Single and paired edits to a minibinder against a stress-response A/B barrel protein

The starting design is a 65-residue minibinder that lays its strands across the sheet of a stress-response A/B barrel domain-containing protein from Ustilaginomycotina. Every structure and effect described here is predicted, and none rests on a measurement.

Target: MPLIHIVLLKVKADIFEKGNGKDELVAKLDSLKELPIAKTNCQELSWGPPVYSERAKGWNYGLYTKFADKAAFEQYRDDEGHRSFVQTAITPNVDEVMAYDFEY

Starting design: MSVYIDFVPKEEAEKIAKELEEKYKGKAPALIFVWDENDKLLYVIKIDEDGNIHKGFPNPDYPAQ

Folding the sequences together gives this model.
């Protein structure tokens, strides 16, 4: 069963609202698709902002990923390159993170 | 390709489900986050490019990222 893994970010206002390093962060986030594990295991991967920021409750950036099955997602989740990406590109730049998964 | 991300309260989602389908049909994947009055995320609606609707619910067994 395909698995959809969604990540929502509250990127720090200093970056996204005041523009301190916004373009650099977006480029770094976009680089997720270039990780070997992402190339191998992600059937779909895209980032985007909310359509209407006023009703997004502070969530200001999101990641959509699709995996062939749960095993492919678990390999991605546990991959050292992916975990390093999270610790270097995501964790320092956000106030909150939420993930949301479903199978169909 | 990009993803459309939108947030709607539960009352709006239940009242306008058909309108959300028509609003996002034919676009890149759309993710509609449905939340309650306490800012609790209840479920996600995915609308694919063909207009097919999929509902997802939180799965606590998966890590956050």

The binder's first strand follows the target loop from P50 to W59. Binder L31 and F33 cover target I6, L8 and Y64, while the later strands and loops reach target Y100 to Y104 and a helix bearing K70 and F73. Each mutant is compared with the baseline, the best design so far. Edited positions are always the binder's.

1. Q to A at position 65 shortens the terminal residue, which only grazes target H82, V86 and others nearby. The mutant scores level with the baseline and is not kept. A65 meets target F85 and makes backbone hydrogen bonds to Y76 and H82, with no evident net benefit.

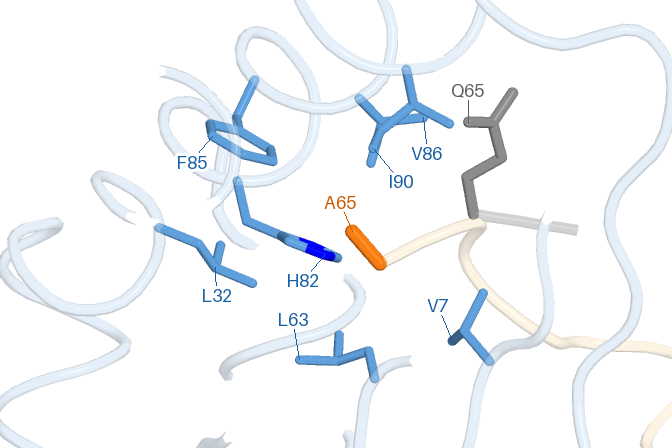
Q to A at position 65 near target H82, F85 and V86, with the old binder overlaid on the new pose (old side chain gray, new orange, target blue). Only one of the repeated predictions is pictured each time, with dashes for its possible hydrogen bonds; the description keeps to bonds found in a majority of the models.

2. Y to F at position 4 removes a hydroxyl from a first-strand ring resting on target V51. Predicted affinity rises sharply, and this becomes the baseline. F4 keeps that contact, binder V3 gains a backbone hydrogen bond with target W47, and new packing forms on target M98 and F102. A less polar ring may settle better against valine.

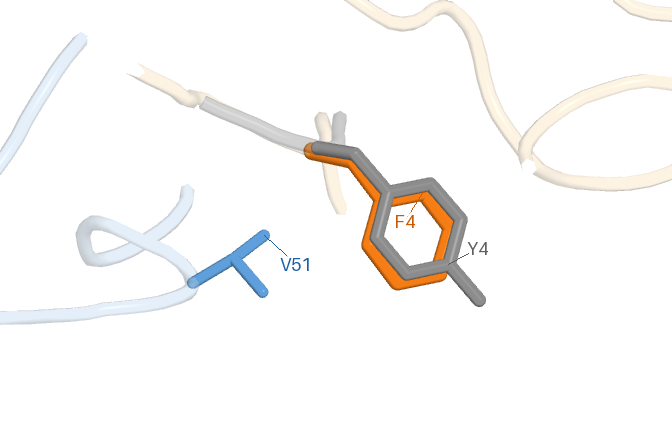
Y to F at position 4, beside target V51.

3. P to L at position 58 and Y to D at position 62 alter the last loop. P58 rests on target Y100; Y62 contacts target L3, K70, F73 and D101 and hydrogen-bonds to E74. The pair scores far below the baseline. L58 stays on target Y100, while D62 trades the ring's contacts for a salt bridge with target R77. Lost aromatic packing or lost proline rigidity could be responsible.

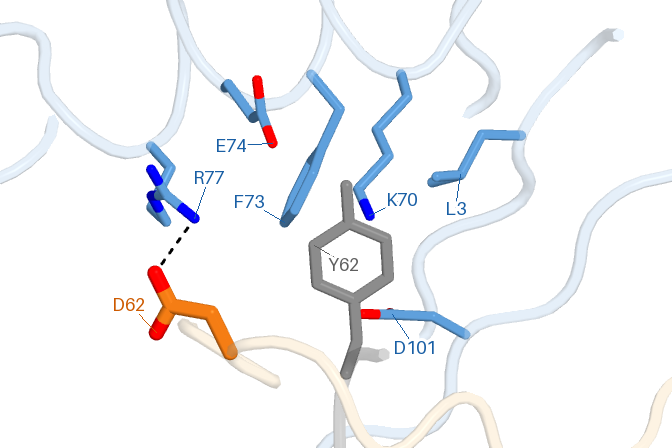
Y to D at position 62, with target F73, E74 and R77.

4. I to M at position 5 accompanies Y to F at position 62. First-strand I5 touches target L8 and G62, and Y62 bonds to target E74. Predicted affinity falls steeply. M5 shifts from target L8 toward P49 and P50, and F62 retains only target F73. Either the flexible methionine or the missing hydroxyl may loosen the fit.

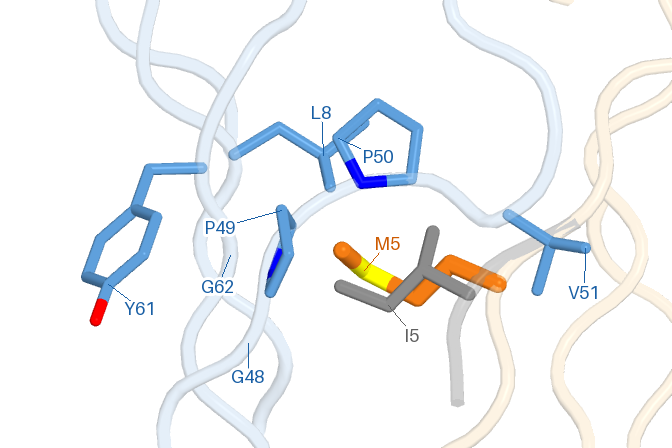
I to M at position 5, among target L8, P49, P50 and G62.

5. L to F at position 31 enlarges a second-strand residue lying on target I6 and Y64. The mutant scores far below the baseline. No reliable pose emerges; the ring is plausibly too bulky for this central site.

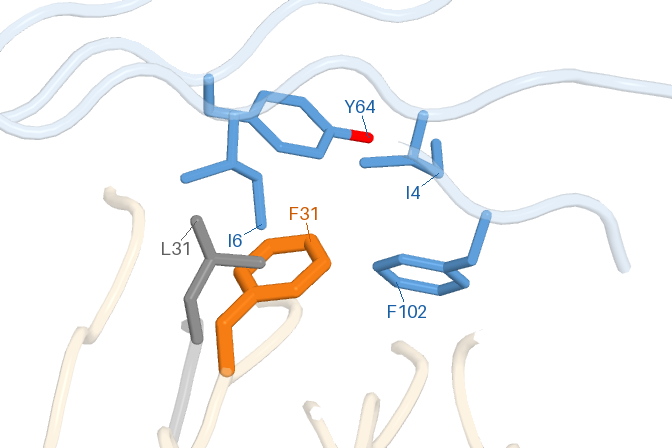
L to F at position 31, with target I4, I6, Y64 and F102.

6. D to N at position 6 and F to G at position 7 change the first strand. D6 touches target Y52 and pairs with R55, while F7 contacts target L8, R55, A56 and W59. A large fall in predicted affinity follows. The placement is uncertain, but removing both a charge and a ring probably weakens the hold on this target loop.

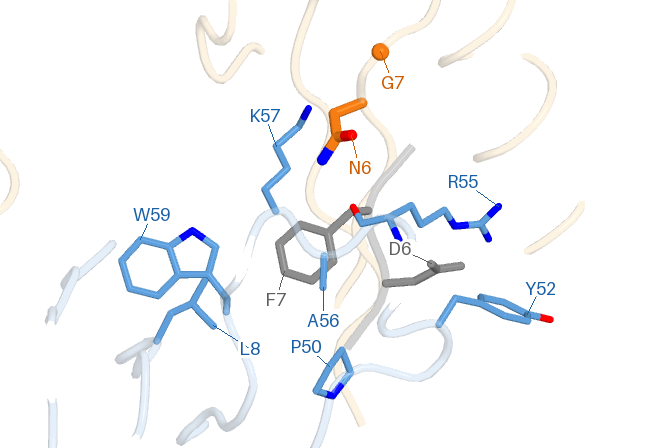
D to N at position 6 and F to G at position 7, overlaid on the earlier pose near target Y52, R55 and W59.

7. F to M at position 7 replaces the same ring, on target L8, R55, A56 and W59, with a flexible chain. It scores far below the baseline. M7 keeps the backbone hydrogen bond to target R55 but packs against A56 alone, suggesting an underfilled site.

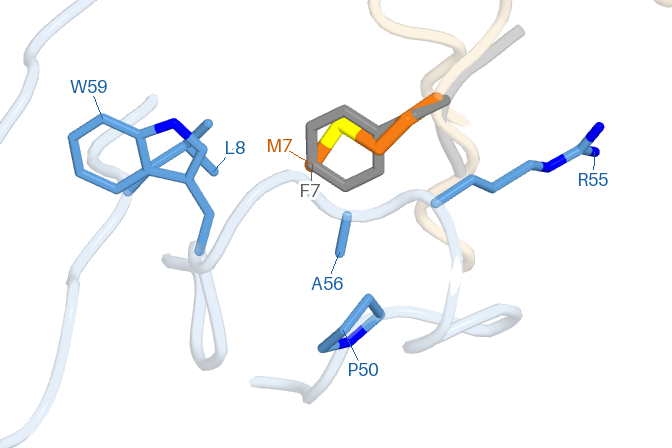
F to M at position 7, with target L8, R55, A56 and W59.

8. L to A at position 31 trims the side chain on target I6 and Y64, and Y to F at position 62 removes the hydroxyl near target E74. Predicted affinity falls heavily. The binder cannot be placed with confidence, so a central cavity and a lost hydrogen bond remain conjectures.

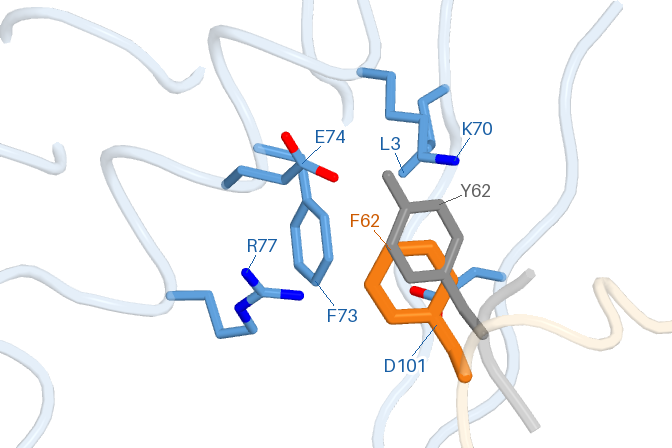
Y to F at position 62, near target K70, F73 and E74.

9. P to I at position 29 and K to F at position 46 affect the second and third strands. Both old residues touch target Y64, and K46 also lies against target I4, F102 and Y104. The mutant scores above the baseline and replaces it. Both new residues keep those partners. Phenylalanine likely suits this aromatic patch better than a charged lysine, and isoleucine favors strands, though their contributions cannot be separated.

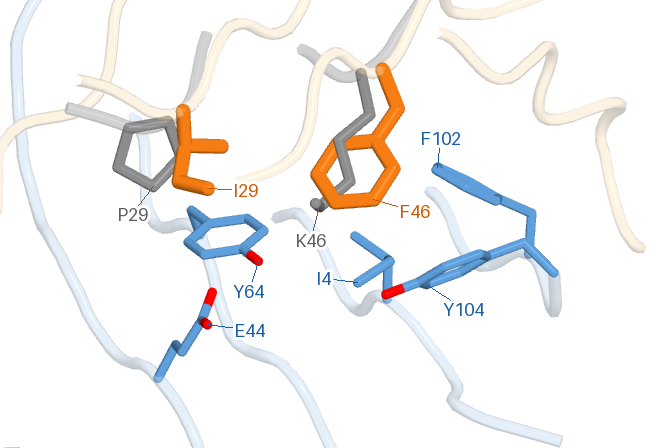
P to I at position 29 and K to F at position 46, with target I4, Y64, F102 and Y104.

10. S to R at position 2 is paired with F to M at position 7. Loop residue S2 only brushes target S46; F7 now contacts target L8, P50, A56 and W59. Predicted affinity rises, and both edits carry forward. R2 remains marginal, while M7 packs against target R55, A56 and W59, more fully than in mutant 7. The arginine or the altered baseline may account for the reversal; the contacts do not settle which.

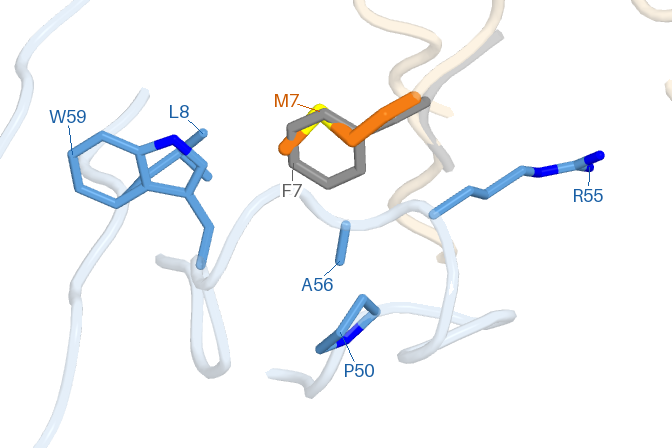
F to M at position 7, beside target P50, R55, A56 and W59.

11. K to L at position 55 comes with P to N at position 58. Fourth-strand K55 has no stable target partner, and P58 rests on target Y100. This mutant scores below the baseline. N58 adds hydrogen bonds to target Y100 and D101, but binder D61 loses its salt bridge with target K70, perhaps because the loop shifts.

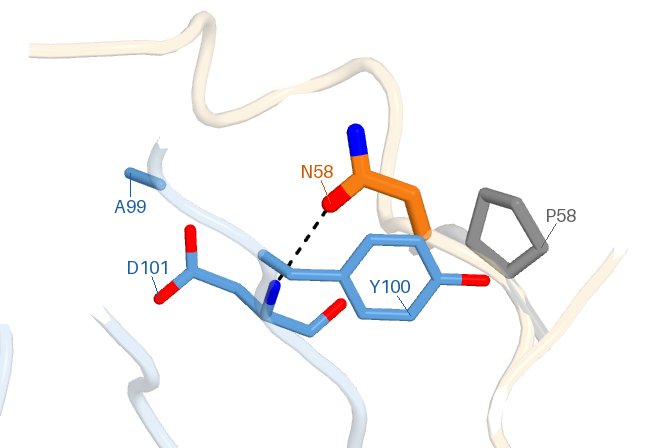
P to N at position 58, with target A99, Y100 and D101.

12. P to N at position 58, over target Y100, joins N to D at position 59. Loop residue N59 lies against target D101, pairs with its backbone and hydrogen-bonds to target E103. Predicted affinity falls sharply. N58 bonds as in mutant 11, D59 keeps only the backbone pairing, and salt bridges to target K66 and K70 disappear. A new negative charge beside two target acids is probably unfavorable.

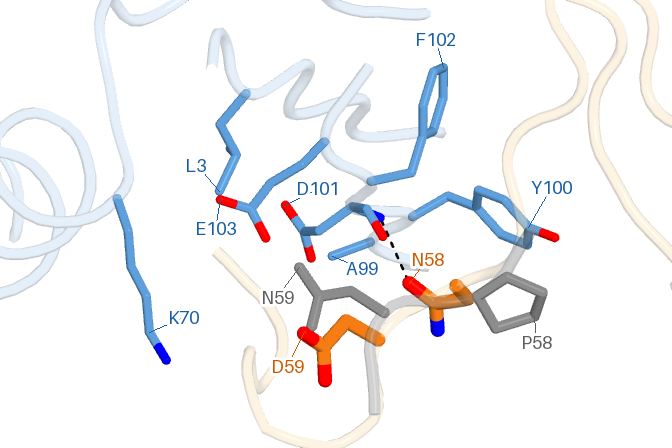
P to N at position 58 and N to D at position 59, near target Y100, D101 and E103.

13. K to L at position 55 and P to Q at position 63 change residues with little target contact; P63, in the last loop, just reaches target A99. The result scores far below the baseline. Neither replacement engages firmly, and neighboring binder residues lose bonds to target D101 and K70, suggesting a disturbed loop.

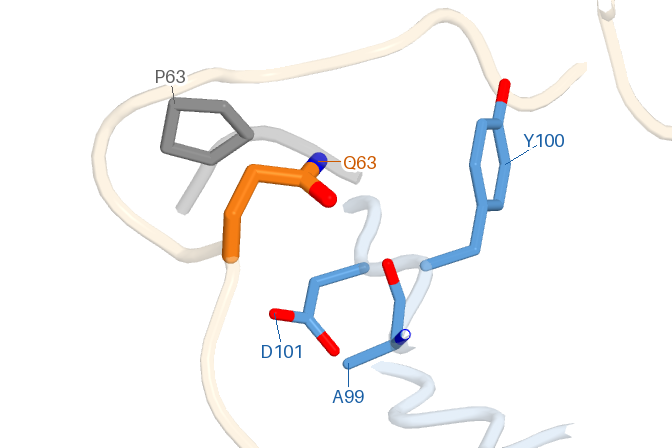
P to Q at position 63 near target A99 and D101, with the old binder overlaid on the new pose.

14. W to F at position 35 shrinks a second-strand ring lying on target K57. The fall in predicted affinity is large. F35 still meets that lysine, but contacts rearrange elsewhere, with binder F33 leaving target Y100 and binder V44 leaving target F102. The broader indole may help seat the sheet.

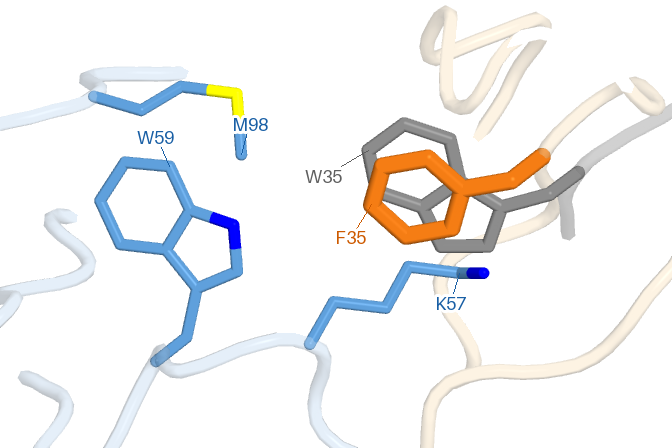
W to F at position 35, with target K57, W59 and M98.

15. F to Y at position 33 and Y to W at position 62 enlarge two aromatics. Second-strand F33 covers target I6, L8, M98 and Y100, while Y62 sits against the target helix. Together they score far below the baseline. Without a dependable pose, a buried hydroxyl and an oversized ring are only possible explanations.

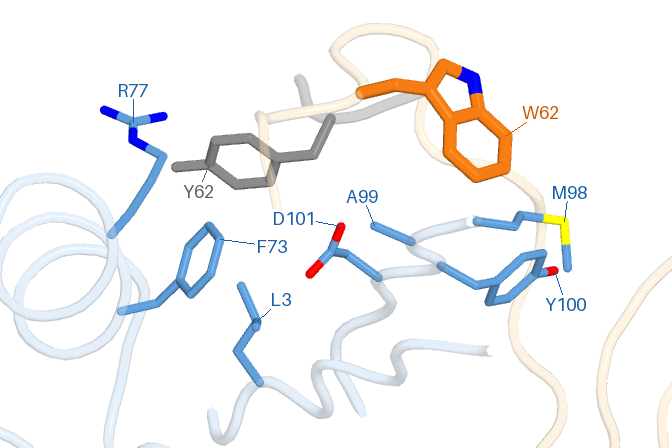
Y to W at position 62, overlaid on the earlier pose near target L3, F73 and R77.

16. K to L at position 55 is tested alone, at a site lacking steady target contact. Predicted affinity falls. L55 also finds no partner, and packing on target Y52 and D101 thins elsewhere, so the effect seems indirect. This edit could account for the decline in mutant 11.

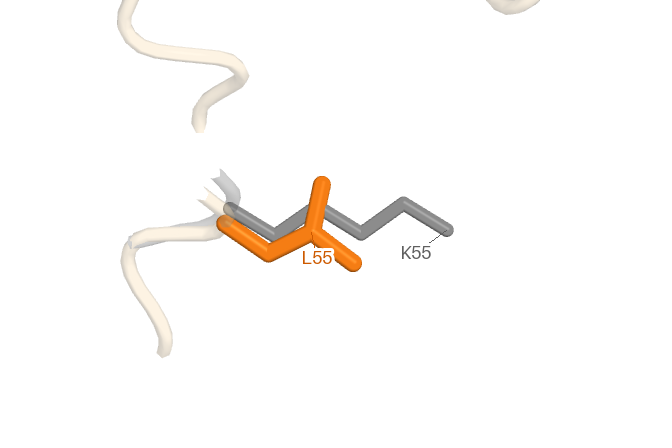
K to L at position 55, with no target residue close enough to draw.

17. P to Q at position 63 alone replaces the proline that skims target A99. It scores far below the baseline. Q63 makes no lasting contact, and binder Y62 loses its packing and hydrogen bond with target E74. The proline probably shapes the loop for its neighbors.

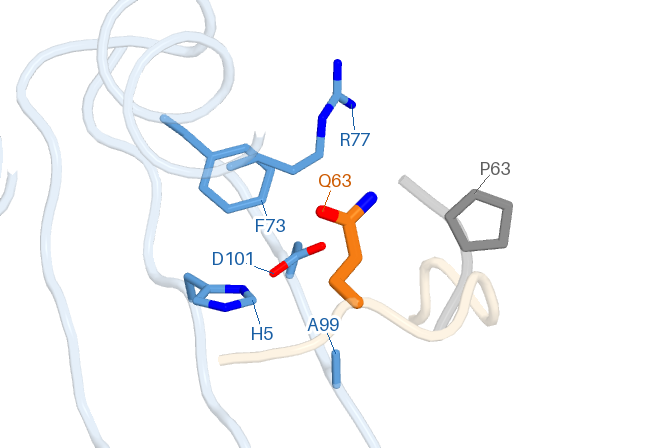
P to Q at position 63 near target F73, R77 and A99, with the old binder overlaid on the new pose.

18. D to G at position 6 is combined with Q to Y at position 65. D6 touches target Y52 and forms a salt bridge with R55; Q65 now pairs with the backbone of target A99. Predicted affinity falls steeply. G6 disengages, Y65 moves to target V86, and first-strand contacts rearrange. The lost salt bridge and glycine's flexibility are plausible causes, though the terminal edit may contribute.

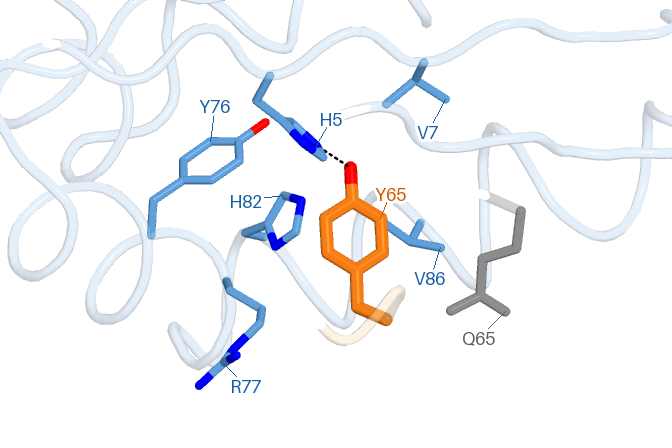
Q to Y at position 65 near target H82 and V86, with the old binder overlaid on the new pose.

The best design is mutant 10, whose predicted affinity is far above that of the start and whose modelled interface is confident. It carries S to R at position 2, Y to F at position 4, F to M at position 7, P to I at position 29 and K to F at position 46.

Final design: MRVFIDMVPKEEAEKIAKELEEKYKGKAIALIFVWDENDKLLYVIFIDEDGNIHKGFPNPDYPAQ

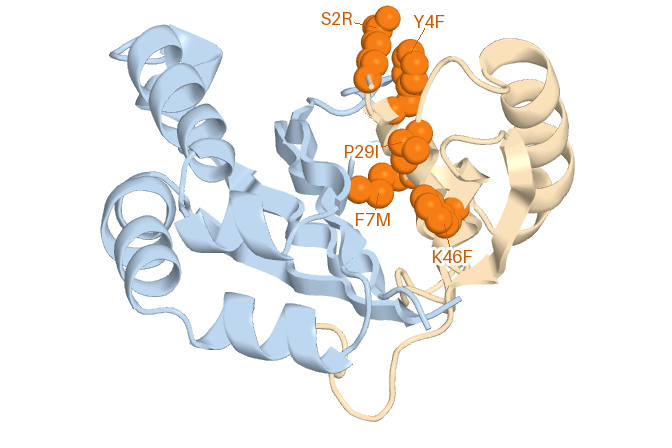
The final complex, with the target pale blue, the binder pale orange and side chains that differ from the start as orange spheres.

The predictions favor a closely fitted nonpolar face against the target sheet: binder L31 and F33 over target I6, L8 and Y64, with binder I29 and F46, introduced together, around target Y64, F102 and Y104. Along the target loop, they favor binder F4 on target V51, a full tryptophan at position 35 on target K57, and probably an acid at position 6 facing target R55. Position 7 appears to need a hydrophobic side chain, with methionine's value depending on context.

In the binder's last loop, the favored arrangement has neutral N59 beside target D101 and E103, Y62 against target F73 and E74, and proline at position 63, although positions 59 and 62 are tested only in paired edits. The predictions argue against a hydroxyl on ring 4, phenylalanine at 31, a smaller ring at 35, and treating binder K55 or P63 as freely replaceable because they make little contact with the target.